A nanobody against the restriction enzyme MthTI

A glutamate, its carboxylate able to accept hydrogen bonds from several directions, sits on a strand in an acid-rich stretch of MthTI. This type II restriction enzyme from Methanothermobacter thermautotrophicus is the target, and the binder is a nanobody. Every statement about binding comes from a prediction, and the structures too are computed rather than measured.

Target sequence: MSNLLQAIMNIKSIQERNLGSYKGVQDSKNRMNQMGVTLEVFLKDAFCNTFDIENKDLVYSEYFSYLGNQNNPPDMILKGGDAVEVKKITGIKTSIQLNSSYPKSKLFVSDSRITEACKNCEDWEVKDIIYAIGTIPNRVLKLMFFVYGDCYAASPSIYQRIVEEVKGGLHSTGLEFSETNELGRINRVDPLGITDLRVRGMWIIKHPIKVFKNIIPPESIKNNNFNLIALMKAEKYKQFPKKDRKRIEAEDNIEVTDVKIKDPDNPAKLLDSVLVRYDEI

Starting nanobody: EVQLVESGGGVVQPGGSLRLSCAASGFTFKSYWMSWVRQAPGKGPEWVSRISGKGSYTLYADSVKGRFTISRDNSKNTLYLQMNSLRPEDTALYYCARWIYDSKLFDSSSQGTLVTVSS

Backbone model:
Amino acid sequence: MSNLLQAIMNIKSIQERNLGSYKGVQDSKNRMNQMGVTLEVFLKDAFCNTFDIENKDLVYSEYFSYLGNQNNPPDMILKGGDAVEVKKITGIKTSIQLNSSYPKSKLFVSDSRITEACKNCEDWEVKDIIYAIGTIPNRVLKLMFFVYGDCYAASPSIYQRIVEEVKGGLHSTGLEFSETNELGRINRVDPLGITDLRVRGMWIIKHPIKVFKNIIPPESIKNNNFNLIALMKAEKYKQFPKKDRKRIEAEDNIEVTDVKIKDPDNPAKLLDSVLVRYDEI
Amino acid sequence: EVQLVESGGGVVQPGGSLRLSCAASGFTFKSYWMSWVRQAPGKGPEWVSRISGKGSYTLYADSVKGRFTISRDNSKNTLYLQMNSLRPEDTALYYCARWIYDSKLFDSSSQGTLVTVSS
């Protein structure tokens, strides 16, 4: 069974093996770019330790219960483990676009945006979700940030209340509406009656480097060639196998630290959390 | 109970050196970033330096950069501050603290160790 701690160790391993198989000379500060793969493939290889093998699909089928499509969350589910949603952006100042799906603290089998294949890939009701956010300026992966949804997104009821208030406001206009999964749909708005208006929410969320700046000093990431950061609740960290926790804690160039973060549901509360860092200078 | 005990302060002439120590107990030392903070007579606390749990990151206030070196020995649960080229304005009570969330939060009080730089 794979997990985020194993993926972090596998990423560290491939980053440390700079150049051997591909170029012969180094300027391989970013294994993803050197190998010419997408962020999603890089992450699948990280969970499966398949960076160097040809028949990856066989190994992927052993570690993932679900591999998704570009239209539906999540992008992958680890067998008996967490869901992963992959986001690629060009900079840390850029907000992350979530389109019509508000951010998820957890993934529920009842979520309307997941496929039947995802609902049926395992016997599950709720899973932790990892937002795997790659910051790739000029096609070079500079920052890989793994943040669990329950550290980053509020509970669904907070977003659902806003959706219902906006829908209510649209219905109060007196225009003709159709039922829809969107915020609203207004039909036949032109004299010929051939134009419909779709009202859709476009959710965006701040980059986690901005959200968690109080536990990640900017000076500690500024000039590094590659930064890997993972954030999770302390209770989640303790749920990883003891072998995996001890392995990552033993690495001299991986920082595993106890920190506190604001509760996404109530910023007056602090949550015990673990911050994992691997950086390549 | 979290305990932090500073030592190594004293009186030194300008240009001199001192090495401060902070002995930690009651928590998993290597799991926390640690800071040195100083308080000069009649002034509020001033952050001096910070080090990550395994020492991968060190940060310094501009006023001490190049003169002070923070370090730690996780096998001895001890934090250090090597202070070189000392100046009269470095005169202060120096204490260590865990850094958990913003430099303003210190989760335990300690006595500190006094450093006096005078000609």

Numbering runs sequentially along each chain, not by an antibody scheme. Each step mutates the baseline, the best design so far.

The G55K/W99F/I100W mutant is predicted to bind less avidly than the starting nanobody. It adds a charge to the binder's second variable loop and exchanges large hydrophobic residues in the third. Neither design can be placed reliably on the target, so contacts offer no explanation.

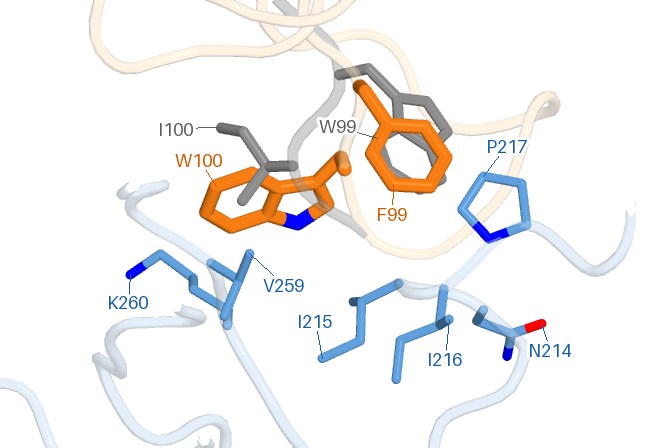
W99F and I100W near target Asn214 to Pro217, Val259 and Lys260, with old side chains gray, new ones orange and target residues blue. The close-ups each come from a single predicted structure, whose polar contacts are dashed; some don't hold up in repeat predictions, and the text doesn't count them.

The Y57A/W99T/Y101E variant is expected to bind less tightly than the starting design, which remains the baseline. Three aromatic side chains go at once, but with the binding mode still uncertain, the loss cannot be traced to any of them.

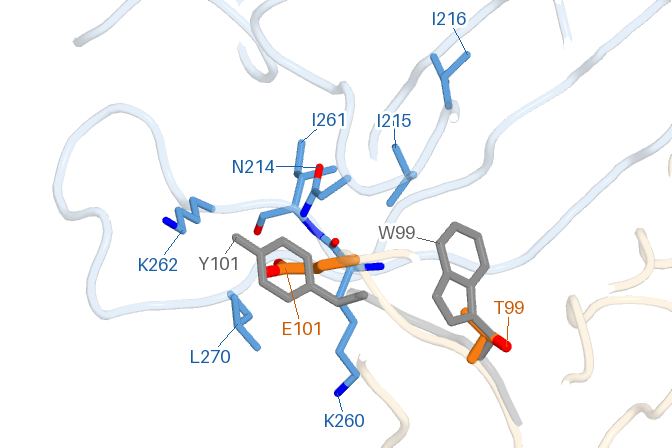
Y101E and W99T near target Asn214 to Ile216, Lys260 to Lys262 and Leu270.

The predicted effect of D102G/S103D/F106D/D107Q on affinity is strongly beneficial, and all four mutations are kept. A well-defined complex appears, with binder Gly102 hydrogen-bonded to target Asn214, backbone to backbone. The other new residues make no lasting contact. Glycine may let the loop adopt a shape that suits the target, although this step does not isolate its contribution.

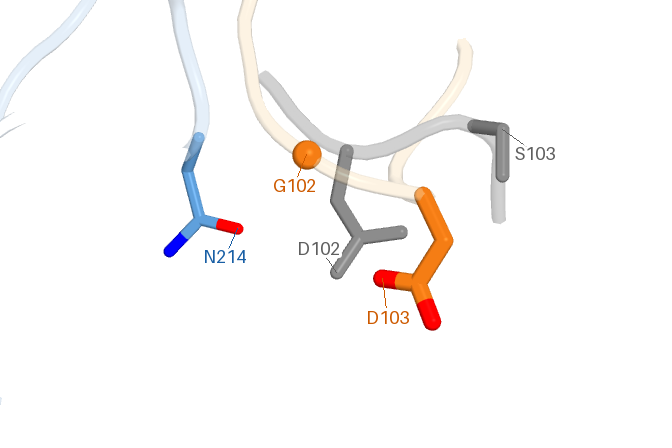
D102G and S103D with target Asn214.

K104T/L105F is unfavorable for predicted binding and is dropped. Neither binder position engages the target consistently, before or after, so the contacts leave the loss unexplained.

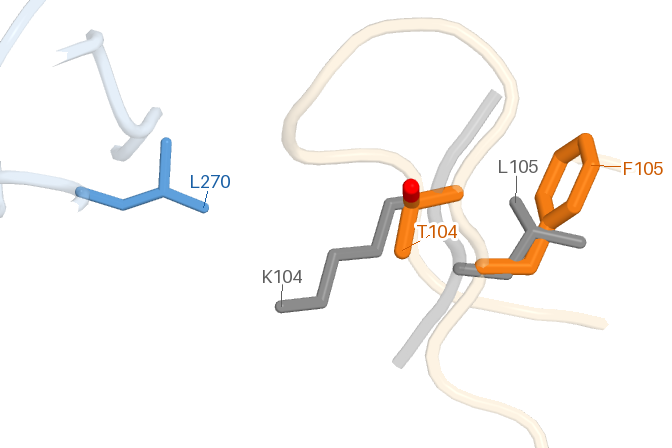
K104T and L105F with target Leu270.

Following L59Y, the nanobody is predicted to bind more strongly, and this becomes the baseline. Binder Leu59 lies against target Pro217 and Glu219, whereas the tyrosine covers Glu219 and Ser220 on a helix. Binder Trp47 now meets Glu219, and binder Arg50 rests on Pro217 and forms a salt bridge with Glu219. In exchange, binder Lys54 leaves target Asp252, and binder Tyr57 leaves Ser220 and Arg277. The broader ring plausibly settles the binder where the opposite charges can pair.

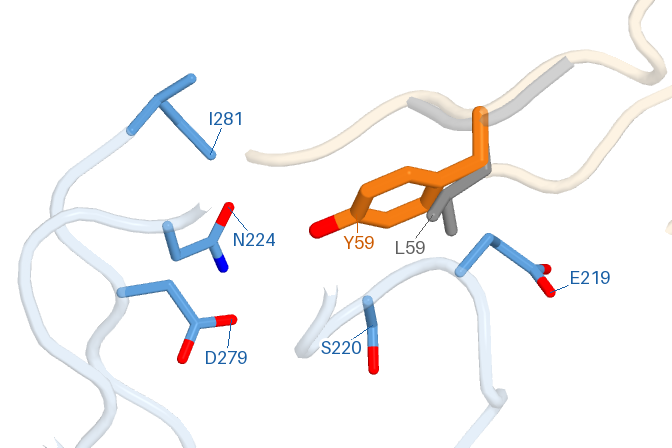
L59Y, with the old binder laid onto the new pose, near target Glu219, Ser220, Asn224, Asp279 and Ile281.

The L105F mutant is expected to bind less avidly than this baseline and is set aside. Neither side chain holds a contact with the target. Binder Trp33 gains one with target Ser220, which does not account for the decline.

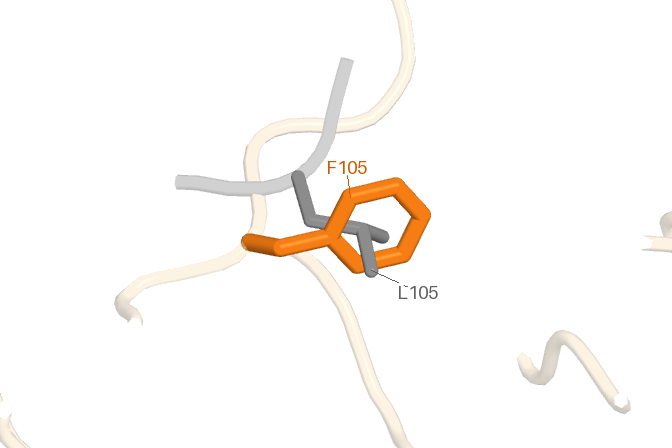
L105F, with no target residue close enough to be drawn.

The I100F/K104T/L105F variant is computed to bind about as tightly as the baseline, which stands. Binder Phe100 keeps the isoleucine's backbone hydrogen bond and packing with target Lys260 but loses touch with Val259. Binder positions 104 and 105 still have no regular partner.

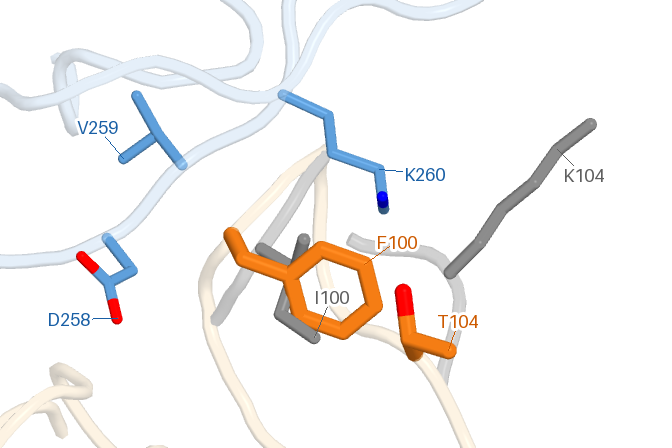
I100F and K104T with target Asp258, Val259 and Lys260.

The predicted effect of G102N on affinity is severely detrimental, so glycine stays. The backbone bond to target Asn214 survives, and binder Ser31, Trp33 and Tyr57 even gain packing against target Asp258, Ser220 and Asn253, respectively. These contacts do not explain the loss. Since the poorly placed starting design has aspartate here, one inference is that the loop needs the small size or backbone freedom of glycine.

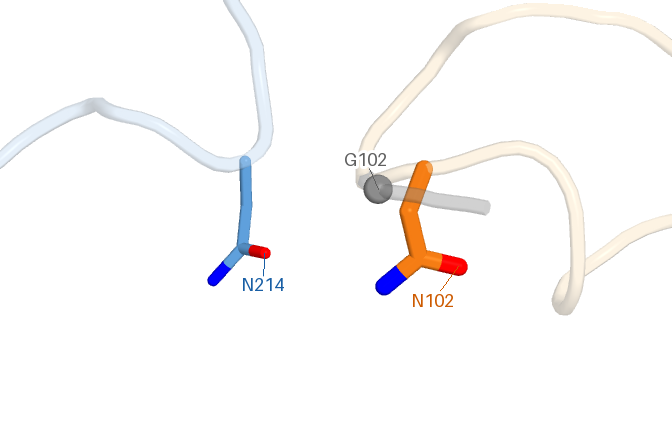
G102N with target Asn214.

I100F alone is highly unfavorable for modelled binding and is discarded. Like isoleucine, the phenylalanine lies against target Val259 and Lys260 and bonds to the Lys260 backbone. Binder Trp33 and Tyr57 add contacts with target Ser220 and Ile281. A ring may fit this strand less comfortably than a branched side chain, but the same mutation is tolerated alongside K104T/L105F. Any penalty therefore seems to depend on the rest of the loop.

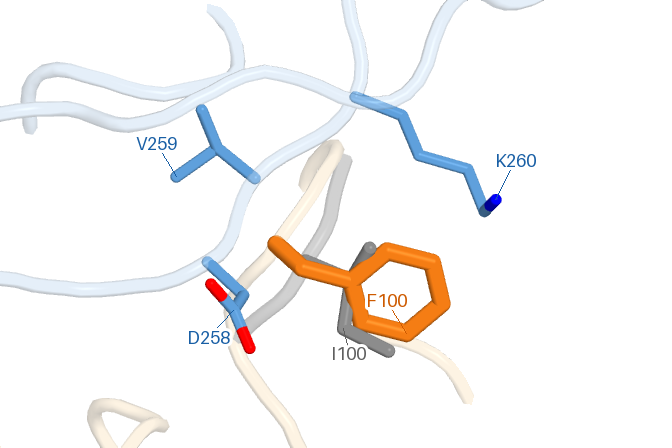
I100F with target Asp258, Val259 and Lys260.

Following S31H, the nanobody is expected to bind more strongly, and the histidine is carried forward. Binder Ser31, in the first variable loop, holds target Asp258 only backbone to backbone. Histidine preserves that bond, packs against the aspartate and hydrogen-bonds to it through its side chain. An imidazole offers both a flat surface and a donor for a carboxylate, which probably underlies the gain.

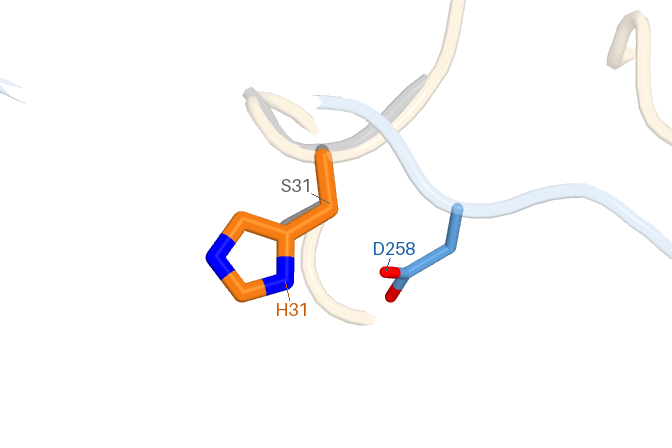
S31H with target Asp258.

The H31S/Y59L/L105F mutant is predicted to bind far less avidly than the new baseline and is rejected. Binder position 31 loses its side-chain hold on target Asp258, and Leu59 returns to target Pro217 and Glu219. The contacts of binder Trp47 and Arg50 with that patch disappear, salt bridge included, while binder Tyr57 gains packing with target Ser220 and a hydrogen bond to Asp279. The result fits the reversal of two helpful mutations plus the addition of one that is harmful alone, though their shares cannot be separated.

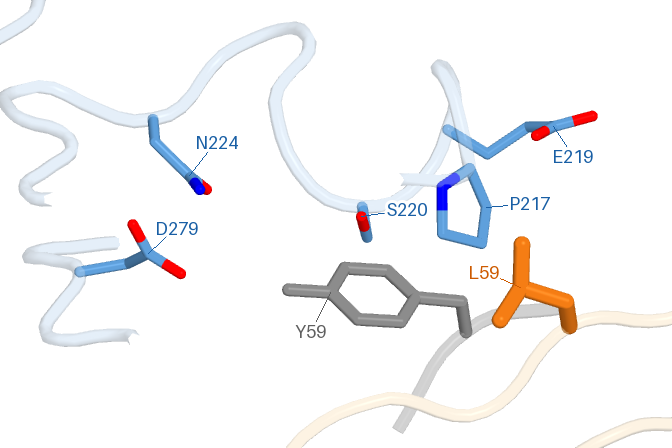
Y59L with target Pro217, Glu219, Ser220, Asn224 and Asp279.

The H31S/L105M variant is modelled as binding about as tightly as the baseline and is not adopted. The histidine's contacts with target Asp258 go, as do the hydrogen bonds from binder Gly55 to Glu255 and binder Trp99 to Ile215, and the packing of binder Ile100 against Lys260. Meanwhile binder Met105 and Tyr101 reach target Leu270, and Trp99 meets target Ile216. The new hydrophobic contacts may offset the losses.

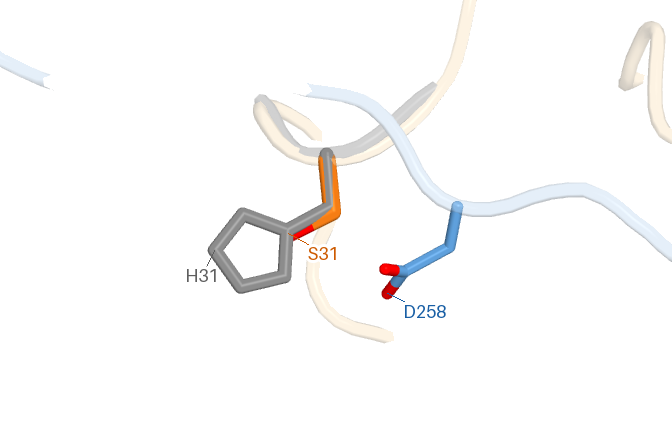
H31S with target Asp258.

Essentially no effect on affinity is expected from H31S/K104T/L105F, and the baseline is unchanged. Binder Ser31 lacks the side-chain hydrogen bond to target Asp258 but here retains both packing and the backbone bond, while Thr104 and Phe105 find no stable partner. The retained packing may soften the loss of histidine, but the contacts do not show why K104T/L105F is tolerated here.

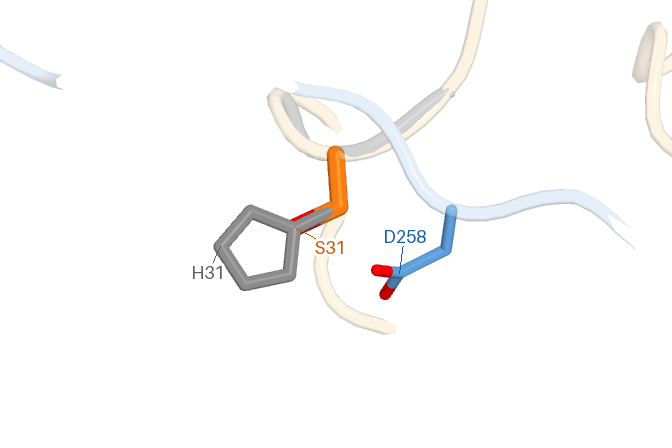
H31S beside target Asp258.

S56H is highly unfavorable for predicted binding. Binder Ser56 nestles against target Glu255 and hydrogen-bonds to it through both backbone and hydroxyl. Histidine gives all this up, instead touching target Asp252 and bonding to its backbone, and neighboring binder Gly55 also loses its bond to Glu255. Binder Trp33, Lys54 and Tyr57 gain contacts with target Ser220, Asp252 and Ile281, which fail to compensate. The ring is probably too large for a loop wrapped so closely around a carboxylate.

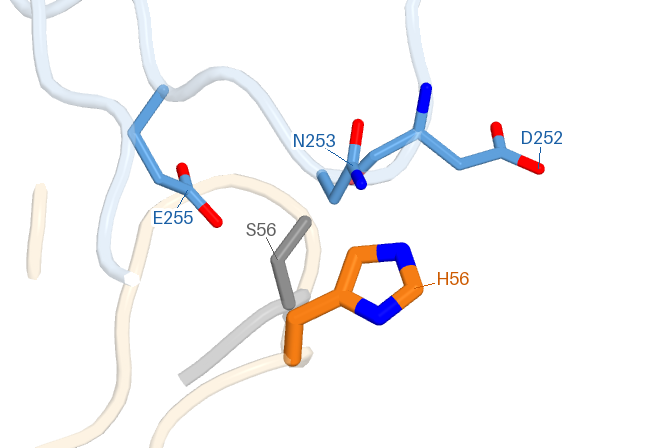
S56H with target Asp252, Asn253 and Glu255.

The best design overall carries S31H/L59Y/D102G/S103D/F106D/D107Q. It has a confidently modelled interface and is predicted to bind far better than the starting nanobody.

Final sequence: EVQLVESGGGVVQPGGSLRLSCAASGFTFKHYWMSWVRQAPGKGPEWVSRISGKGSYTYYADSVKGRFTISRDNSKNTLYLQMNSLRPEDTALYYCARWIYGDKLDQSSSQGTLVTVSS

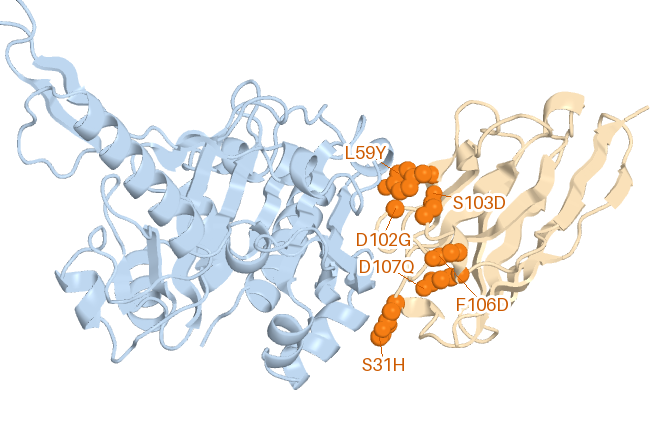
The whole final complex, with the target pale blue, the binder pale orange and side chains that differ from the start as orange spheres.

On this target, the predictions favor hydrogen-bond donors fitted closely to acidic strand residues. Binder residues 52 to 56 surround target Glu255, largely through their backbone, with a small serine preferred at 56. Histidine at binder position 31 suits target Asp258, although some combinations do as well with serine. At the target's Pro217, Glu219 and Ser220, the favored arrangement is an aromatic Tyr59 with Trp33, Trp47 and the positive charge of Arg50.

In the binder's third loop, the favored design sets aromatic Trp99 and Tyr101 against the target loop around Asn214, branched Ile100 along Val259 and Lys260, and glycine at 102. The predictions argue against histidine at 56, asparagine at 102, a return to leucine at 59, and phenylalanine introduced alone at 100 or 105. Several of these mutations add contacts elsewhere and still fare worse, so preserving the fit at the main sites appears to matter more than touching more of the target.